# Side-chain substitutions in a minibinder against a Mesorhizobium protein

The target was a DapH/DapD/GlmU-related protein from an unclassified Mesorhizobium, possibly a single domain of it.

Target sequence: MSIITTGHPLDPSQRRAVTLGKPIAIERNVWIAAGATVIGGVTVGENAVVAAGSVVTRNVPPNTLVGGNPAQVIRSIGAD

Starting binder sequence: GPLSRNTLVLRLIFPLRPGDGELVEVEMTIIVHREADEATLESIHQVVLQQLKAQGLDDISDEERERLRRIITSNYRRAAAQ

A model of the two together, with the target as the first chain:
């Protein structure tokens, strides 16, 4: 965890800084529904949908609906 | 290799006062496609909120939640303008 200061109070003892996890990558046209959690370091692929309340612990392939805890592939999107 | 030239690195830095307590400065890094739409920006907002919840930092006002949304959007727009 690193401490970042950005022009806030001059007294360092009055500040607490938190770095939240490894970077999360979100590709084009992604929908992550309310309450869904994405673990740090995960990539959510293009056009993917993450269902509400899901916990995403692995990369989500593009064009995919995932859900659950841990999130699993429910179906491909656009495969009508 | 390097990140795709179609991606932007958003280094989000935002102050919060959870539970009207001490000021906490939060940093997150989100890698986003250069052509993100509004739905994608809203998804980023949901990711941020859940990360805050995981750290016990989610007792924040509606005004703070709305400010986070604006910070995400402004950081995206600034990065995309490069």
């Amino acid at each position: 965890m690193s401490i970042i200061t950005t022009g806030h109070p001059l007294d360092p003892s009055q500040r607490r800084a938190v770095t939240l996890g490894k970077p999360i990558a979100i590709e084009r046209n992604v929908w992550i529904a309310a309450g869904a959690t994405v673990i740090g370091g995960v990539t959510v692929g293009e056009n993917a949908v993450v269902a509400a309340g899901s916990v995403v612990t692995r990369n989500v392939p593009p064009n995919t609906l995932v859900g659950g805890n841990p999130a699993q592939v429910i179906r491909s999107i656009g495969a009508d | 290799g390097p990140l795709s030239r179609n991606t932007l690195v958003l280094r989000l830095i935002f102050p919060l006062r959870p539970g009207d307590g001490e000021l906490v400065e939060v940093e997150m890094t989100i890698i986003v496609h250069r052509e993100a739409d509004e739905a994608t920006l809203e998804s980023i907002h949901q990711v941020v909120l859940q990360q805050l919840k995981a750290q016990g930092l989610d007792d924040i006002s509606d005004e703070e939640r709305e400010r986070l949304r604006r910070i995400i959007t402004s950081n995206y727009r600034r990065a995309a303008a490069q």

Every structure and outcome here came from computational prediction, and none was confirmed by experiment.

## Design 1: Thr40Leu + Leu57Ile

With Thr40Leu + Leu57Ile, predicted binding got worse than for the starting binder, the initial reference. Thr40, in the binder's first helix, had grazed target Ile26, Asn29 and Val30, while loop residue Leu57 lay lightly against target Arg16 and Val18. The variant could not be placed reliably on the target, so neither substitution could be singled out.

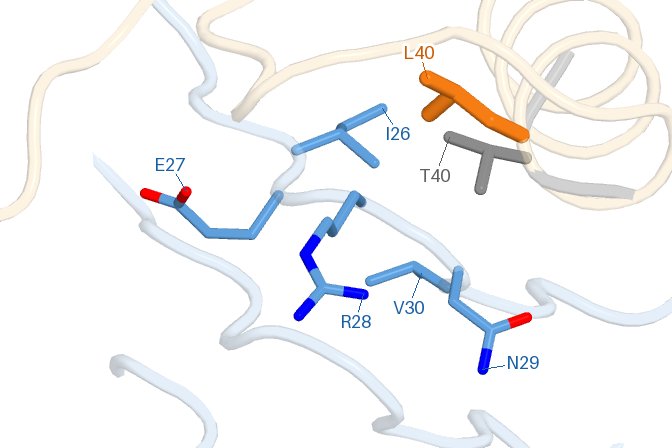
Thr40Leu beside target Ile26 to Val30, with the old side chain in gray, the new one in orange and target residues in blue. The close-ups each come from a single predicted structure, whose polar contacts are dashed; the text goes by what most predictions agree on, which may be fewer bonds.

## Design 2: Ile30Met + His33Gln

Ile30Met + His33Gln drew a verdict of a large predicted loss. Both positions lay in the binder's second strand. Ile30 had brushed target Ile24 and Ile26, and His33 had formed a backbone hydrogen bond with target Ile26 while resting against Arg28. No trustworthy complex emerged. Losing a strand-favoring branched residue or a flat ring may have mattered.

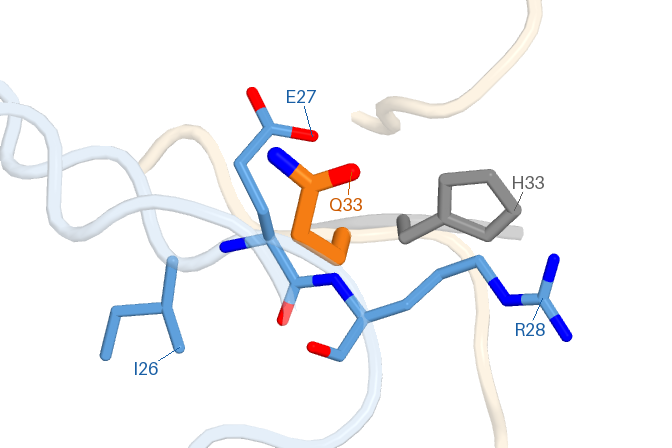
His33Gln near target Ile26, Glu27 and Arg28, with the variant laid onto the reference pose.

## Design 3: Glu25Ser + Thr29Leu

Glu25Ser + Thr29Leu was expected to impair binding. In the reference, binder Glu25 paired its backbone with target Arg16 and Val18, and binder Thr29 did so with target Ile24 while touching Pro23. Such pairing joins strands edge to edge, and side chains can influence it through their conformational preferences. The variant's placement was too uncertain to show what had changed.

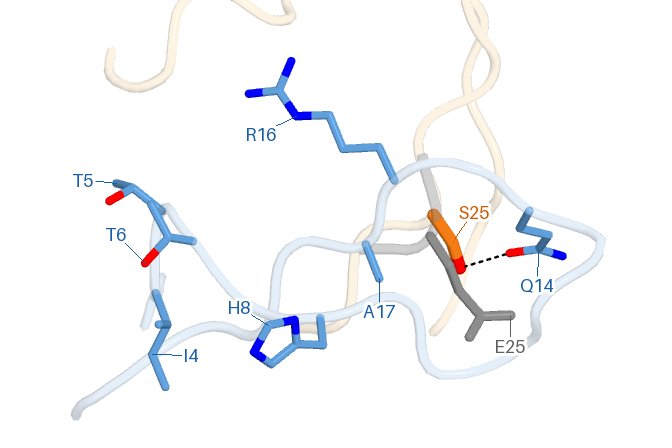
Glu25Ser among target residues including Thr6, Arg16 and Ala17.

## Design 4: Glu25Asn

When it came to Glu25Asn, predicted binding stayed about where it was, and the reference was kept. Asparagine preserved both backbone hydrogen bonds to target Arg16 and Val18. Since the side chain became shorter and uncharged at no apparent cost, this position seemed to contribute mainly through its main chain.

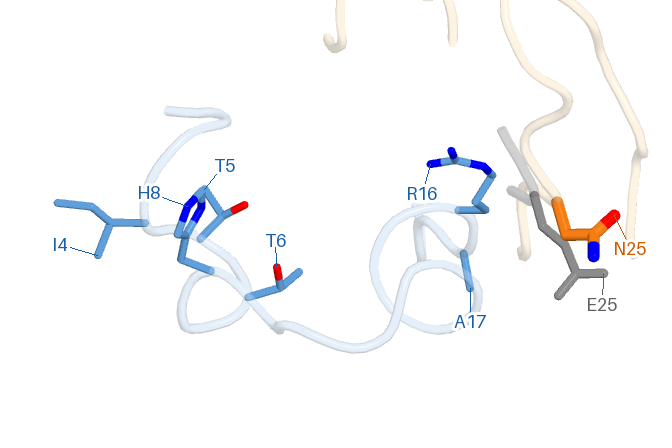
Glu25Asn with target residues including His8, Arg16 and Ala17.

## Design 5: Glu25Tyr + Ser43Asp

For Glu25Tyr + Ser43Asp, the computed verdict was a large loss. Binder Ser43, in the first helix, had sat against target Ile32 and hydrogen-bonded to its backbone. Aspartate would bring a charge beside that hydrophobic residue, while tyrosine would add bulk to the pairing strand. Either might have been responsible, as the modelled arrangement was unreliable.

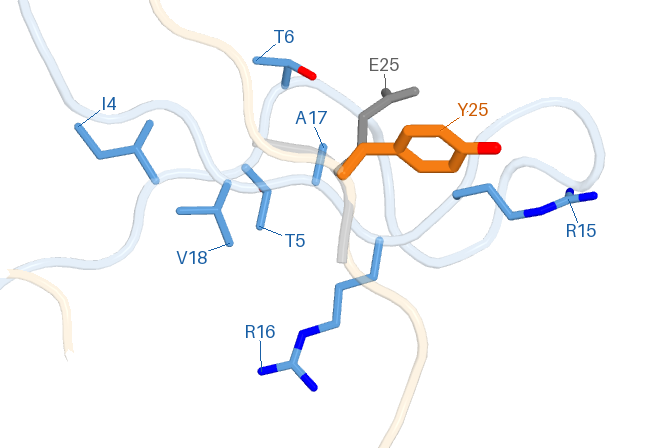
Glu25Tyr with target Ile4 to Thr6 and Arg15 to Val18.

## Design 6: Gln50His

Gln50His was predicted to impair binding. From the first helix, binder Gln50 had lain across target Gly35, Ala36 and Thr37, with a hydrogen bond to Thr37. The variant had no dependable position on the target, but this single substitution suggested that a slender, flexible amide suited the patch better than a rigid ring.

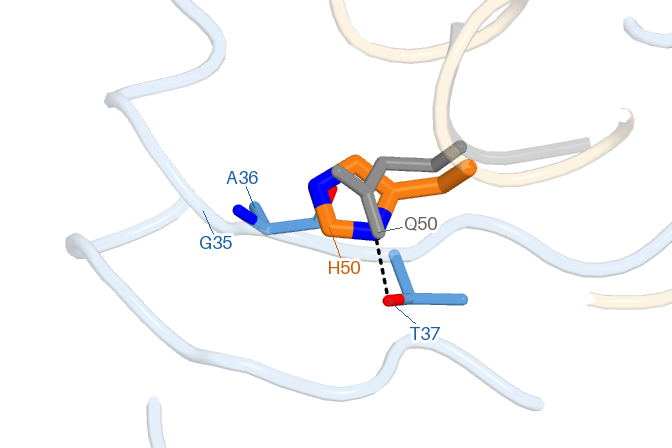
Gln50His beside target Gly35, Ala36 and Thr37.

## Design 7: Met28Gln + Ser61Thr

With Met28Gln + Ser61Thr, predicted binding got much better, and this became the reference. In the binder's second strand, Gln28 kept methionine's contact with target Leu20 and added a hydrogen bond to the backbone of target Lys22. Binder Gln51 and Gln55 gained interactions with target Leu20, and binder Leu57 settled against target Val18.

Loop position 61 made no lasting contact as either residue. The new amide, able to satisfy an exposed backbone group, was therefore the likelier cause, although it was never tested alone.

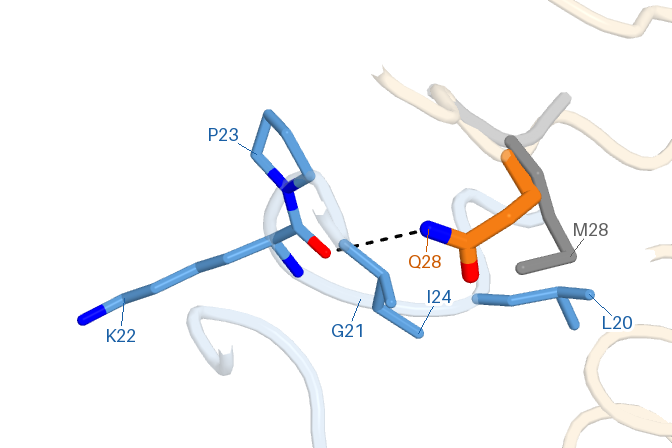
Met28Gln alongside target Leu20 to Ile24.

## Design 8: Asp37Leu + Gln46Tyr

The prediction for Asp37Leu + Gln46Tyr came out as a loss. In a binder loop, Leu37 made fuller contact with target Asn29 than aspartate had, and in the helix Tyr46 met target Ala34 as glutamine had. Binder Gln51 lost contact with target Ile24, and binder Gln55 lost its bond to the target Leu20 backbone. The added hydrophobic surface apparently offered little.

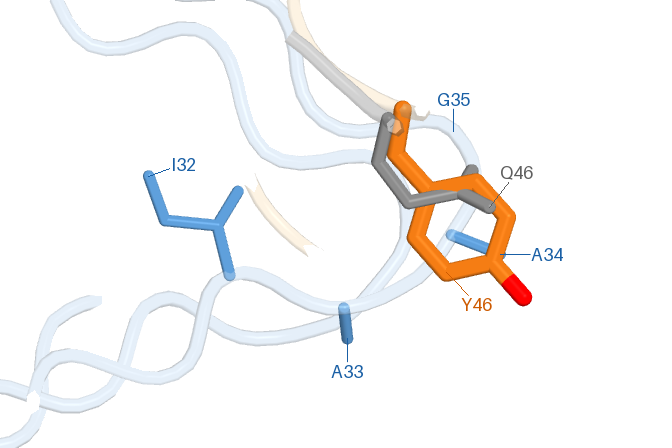
Gln46Tyr next to target Ile32 to Gly35.

## Design 9: Gln46Asn

Gln46Asn was predicted to improve binding, and it was carried into the new reference. Where glutamine had rested only on target Ala34, asparagine touched both Ala33 and Ala34 and hydrogen-bonded to the Ile32 backbone. Binder Glu42 also met target Trp31. One methylene fewer seemed to put the amide at the right distance.

The Gln51 and Gln55 interactions lost in Design 8 vanished here too, so their loss alone did not explain that earlier result.

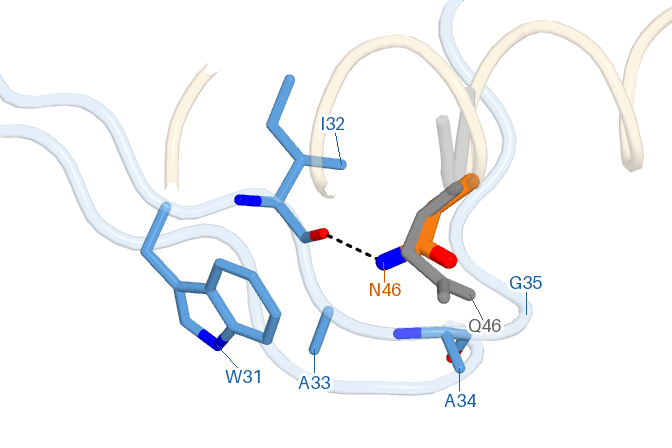
Gln46Asn next to target Trp31 to Gly35.

## Design 10: Thr29Met + Gln51Met

As for Thr29Met + Gln51Met, predicted binding got worse. Binder Met29 retained threonine's interactions with target Pro23 and Ile24. In the helix, Met51 still touched target Leu20 but could not reproduce glutamine's hydrogen bond to the target Val38 backbone. Binder Leu52 and Leu57 also left target Leu20 and Val18, respectively. The missing polar tip at position 51 was a plausible, unisolated cause.

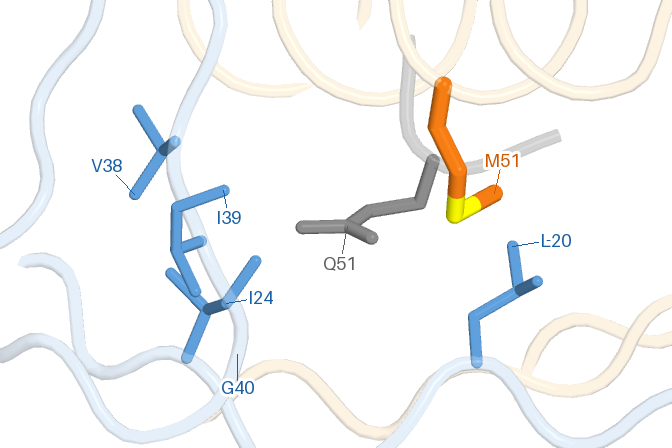
Gln51Met among target Leu20, Ile24 and Val38 to Gly40.

## Design 11: Pro15Leu + Gln51Arg

Pro15Leu + Gln51Arg earned a verdict of a predicted gain and became the reference. Binder Arg51 kept glutamine's interactions with target Leu20 and Val38, and also touched Gly21 and bonded to the Lys22 backbone. Its length and several hydrogen-bond donors seemed suited to bridging two target segments. Leu15, in the binder's first strand, only grazed target Arg15, where proline had made no lasting contact, but its share remained unknown.

Binder Gln28 switched its hydrogen bond from target Lys22 to Gly21, and binder Ile30 and Val47 closed on target Ile24. Binder Thr29 lost its backbone bond to that residue.

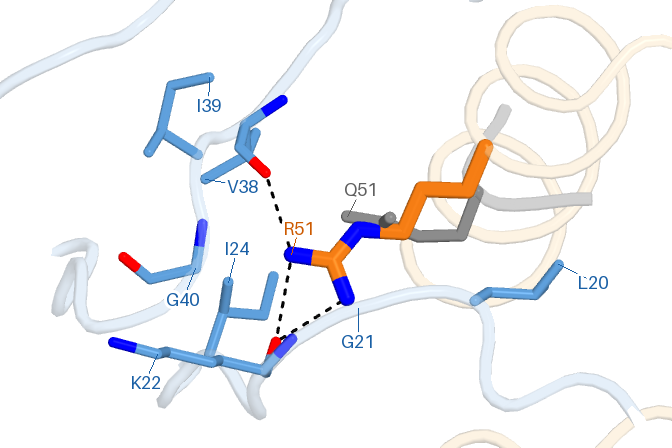
Gln51Arg with target Leu20 to Lys22, Ile24 and Val38 to Gly40.

## Design 12: Leu3Glu + Ser43Asn

Leu3Glu + Ser43Asn was expected to impair binding severely. Binder loop residue 3 lost a faint contact with target Ala25. Asn43 matched serine's hydrogen bonds to the target Val30 and Ile32 backbone, yet neighboring binder Asn46 lost its bond to Ile32, and binder Glu42 left target Trp31. The larger side chain may have crowded this part of the helix, though contacts gained elsewhere made the size of the loss hard to explain.

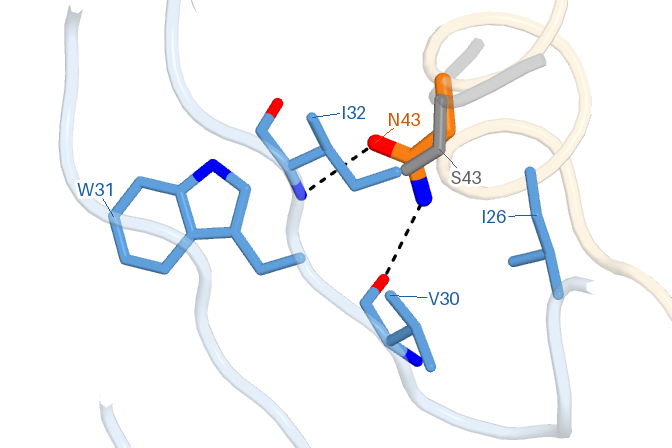
Ser43Asn near target Ile26, Val30, Trp31 and Ile32.

## Design 13: Glu35Arg + Arg51His

With Glu35Arg + Arg51His, modelled binding got far worse. Binder loop position 35 gave up its slight contact with target Arg28 and now carried a like charge. His51 touched target Leu20 and Ile24 and still bonded to the Val38 backbone, but no longer reached Gly21 or Lys22. Binder Gln28 also lost its bond to target Gly21. Both charge repulsion and shorter reach could have contributed.

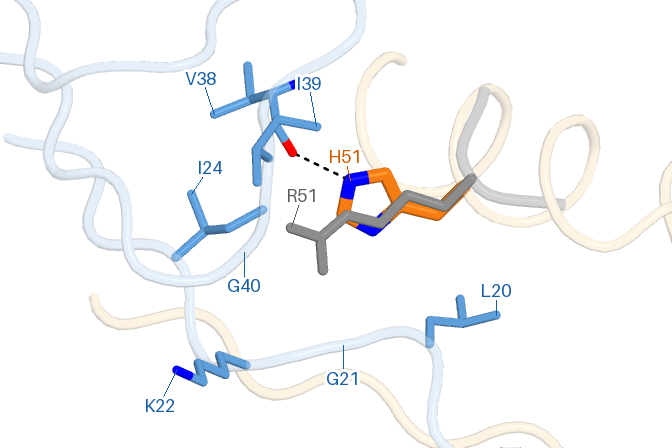
Arg51His with target Leu20 to Lys22, Ile24 and Val38 to Gly40.

## Design 14: Thr40Val + Gln55Ala

The computed verdict on Thr40Val + Gln55Ala was a large loss, and no credible complex was obtained. Valine removed the binder's Thr40 hydroxyl near target Ile26, Asn29 and Val30. Alanine removed the helical Gln55 amide, which in this reference bonded to the target Leu20 backbone. Either polar group might have been needed.

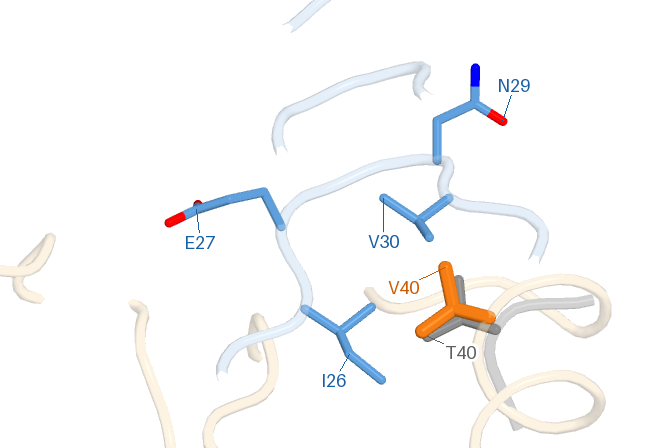
Thr40Val near target Ile26, Glu27, Asn29 and Val30, with the variant laid onto the reference pose.

## Design 15: Thr29Ile + Gln55Met

Thr29Ile + Gln55Met was predicted to weaken binding greatly. Binder Ile29 stayed on target Pro23 and regained the backbone bond to Ile24, while Met55 exchanged glutamine's hydrogen bond to target Leu20 for simple packing. The binder's Leu15 and Leu16 picked up target Ile4 and Ile3, but binder Val24, Gln28 and Ile30 each lost an interaction. Together with Design 14, this suggested a role for the amide at position 55, without isolating it.

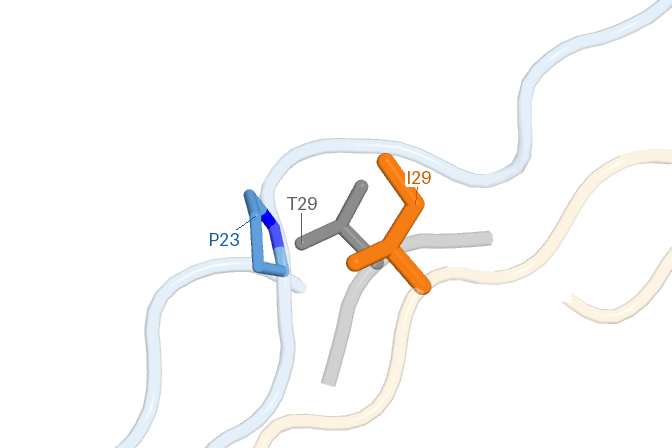
Thr29Ile beside target Pro23.

## Design 16: Glu25Ser + Asn46Asp

When it came to Glu25Ser + Asn46Asp, predicted binding got much worse. Binder Ser25 maintained the backbone pairing with target Arg16 and Val18. Asp46, however, only skimmed target Ile32, losing asparagine's hydrogen bond there and its contacts with Ala33 and Ala34. Binder Ser43 also lost its bond to target Val30.

Aspartate resembles asparagine in shape, but its charged side chain cannot donate to a backbone carbonyl. That made position 46 the stronger suspect, although serine was never tried alone.

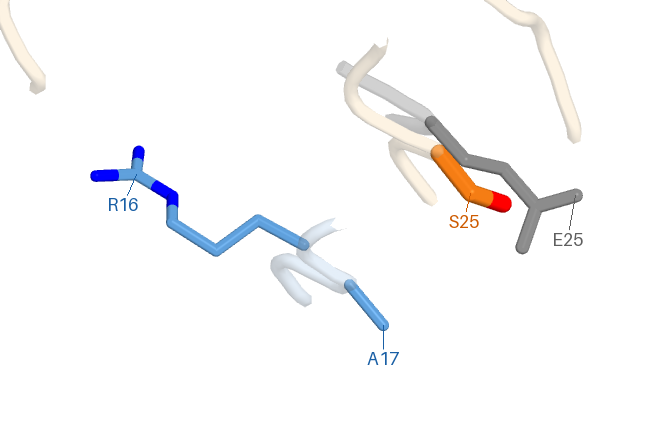
Glu25Ser beside target Arg16 and Ala17.

## Design 17: Glu25Leu

The predicted verdict on Glu25Leu was neutral, so the reference stood. Leucine kept the backbone bonds to target Arg16 and Val18 and added contact with Ala17 to no clear benefit. As with asparagine, the binder's main chain appeared to do the work here.

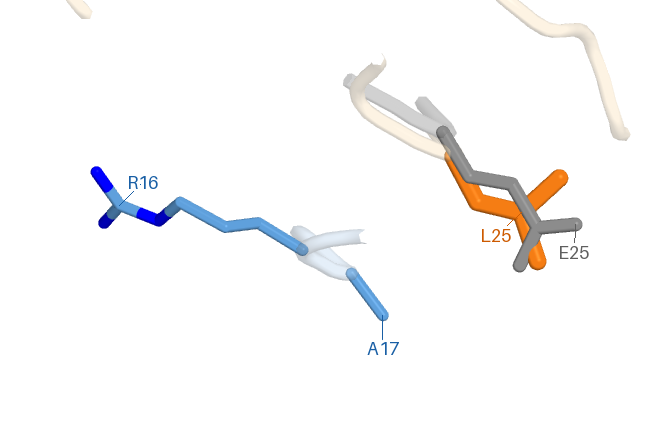
Glu25Leu beside target Arg16 and Ala17.

## The resulting binder

Design 11 was the best overall, carrying Pro15Leu + Met28Gln + Gln46Asn + Gln51Arg + Ser61Thr. Its predicted binding was far better than that of the starting binder, and its interface was modelled with confidence.

Final binder sequence: GPLSRNTLVLRLIFLLRPGDGELVEVEQTIIVHREADEATLESIHNVVLQRLKAQGLDDITDEERERLRRIITSNYRRAAAQ

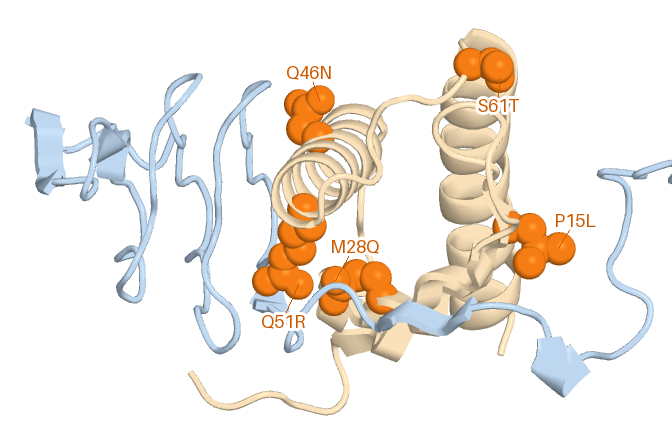
The whole final complex, with the target in pale blue, the binder in pale orange and side chains that differ from the start as orange spheres.

## What the predictions favored

The predictions favored a binder strand pairing with the target backbone between Arg16 and Ile26, through binder positions 25, 27, 31 and 33. Position 25 accepted glutamate, asparagine or leucine. Hydrophobic binder residues covered the adjoining surface: Val24 and Leu57 on target Val18, Val26 and Leu52 on Leu20, and Ile30 and Val47 on Ile24.

Predicted improvements accompanied hydrogen-bond donors of suitable length aimed at target backbone. The clearest was the short amide of binder Asn46 at target Ile32. Paired substitutions also supported binder Gln28 near target Gly21 and Lys22, and a long Arg51 bridging target Lys22 and Val38. The best design retained a small Ser43, a flexible Gln50 over target Gly35 to Thr37, and the Gln55 amide at target Leu20.

Histidine at binder position 50 was disfavored on its own. On evidence from paired substitutions only, the predictions also argued against aspartate or asparagine at 43, aspartate or tyrosine at 46, methionine or histidine at 51, and nonpolar replacements at 40 or 55. Extra hydrophobic contact brought no evident reward, whereas well-placed donors to the target's main chain appeared worth keeping.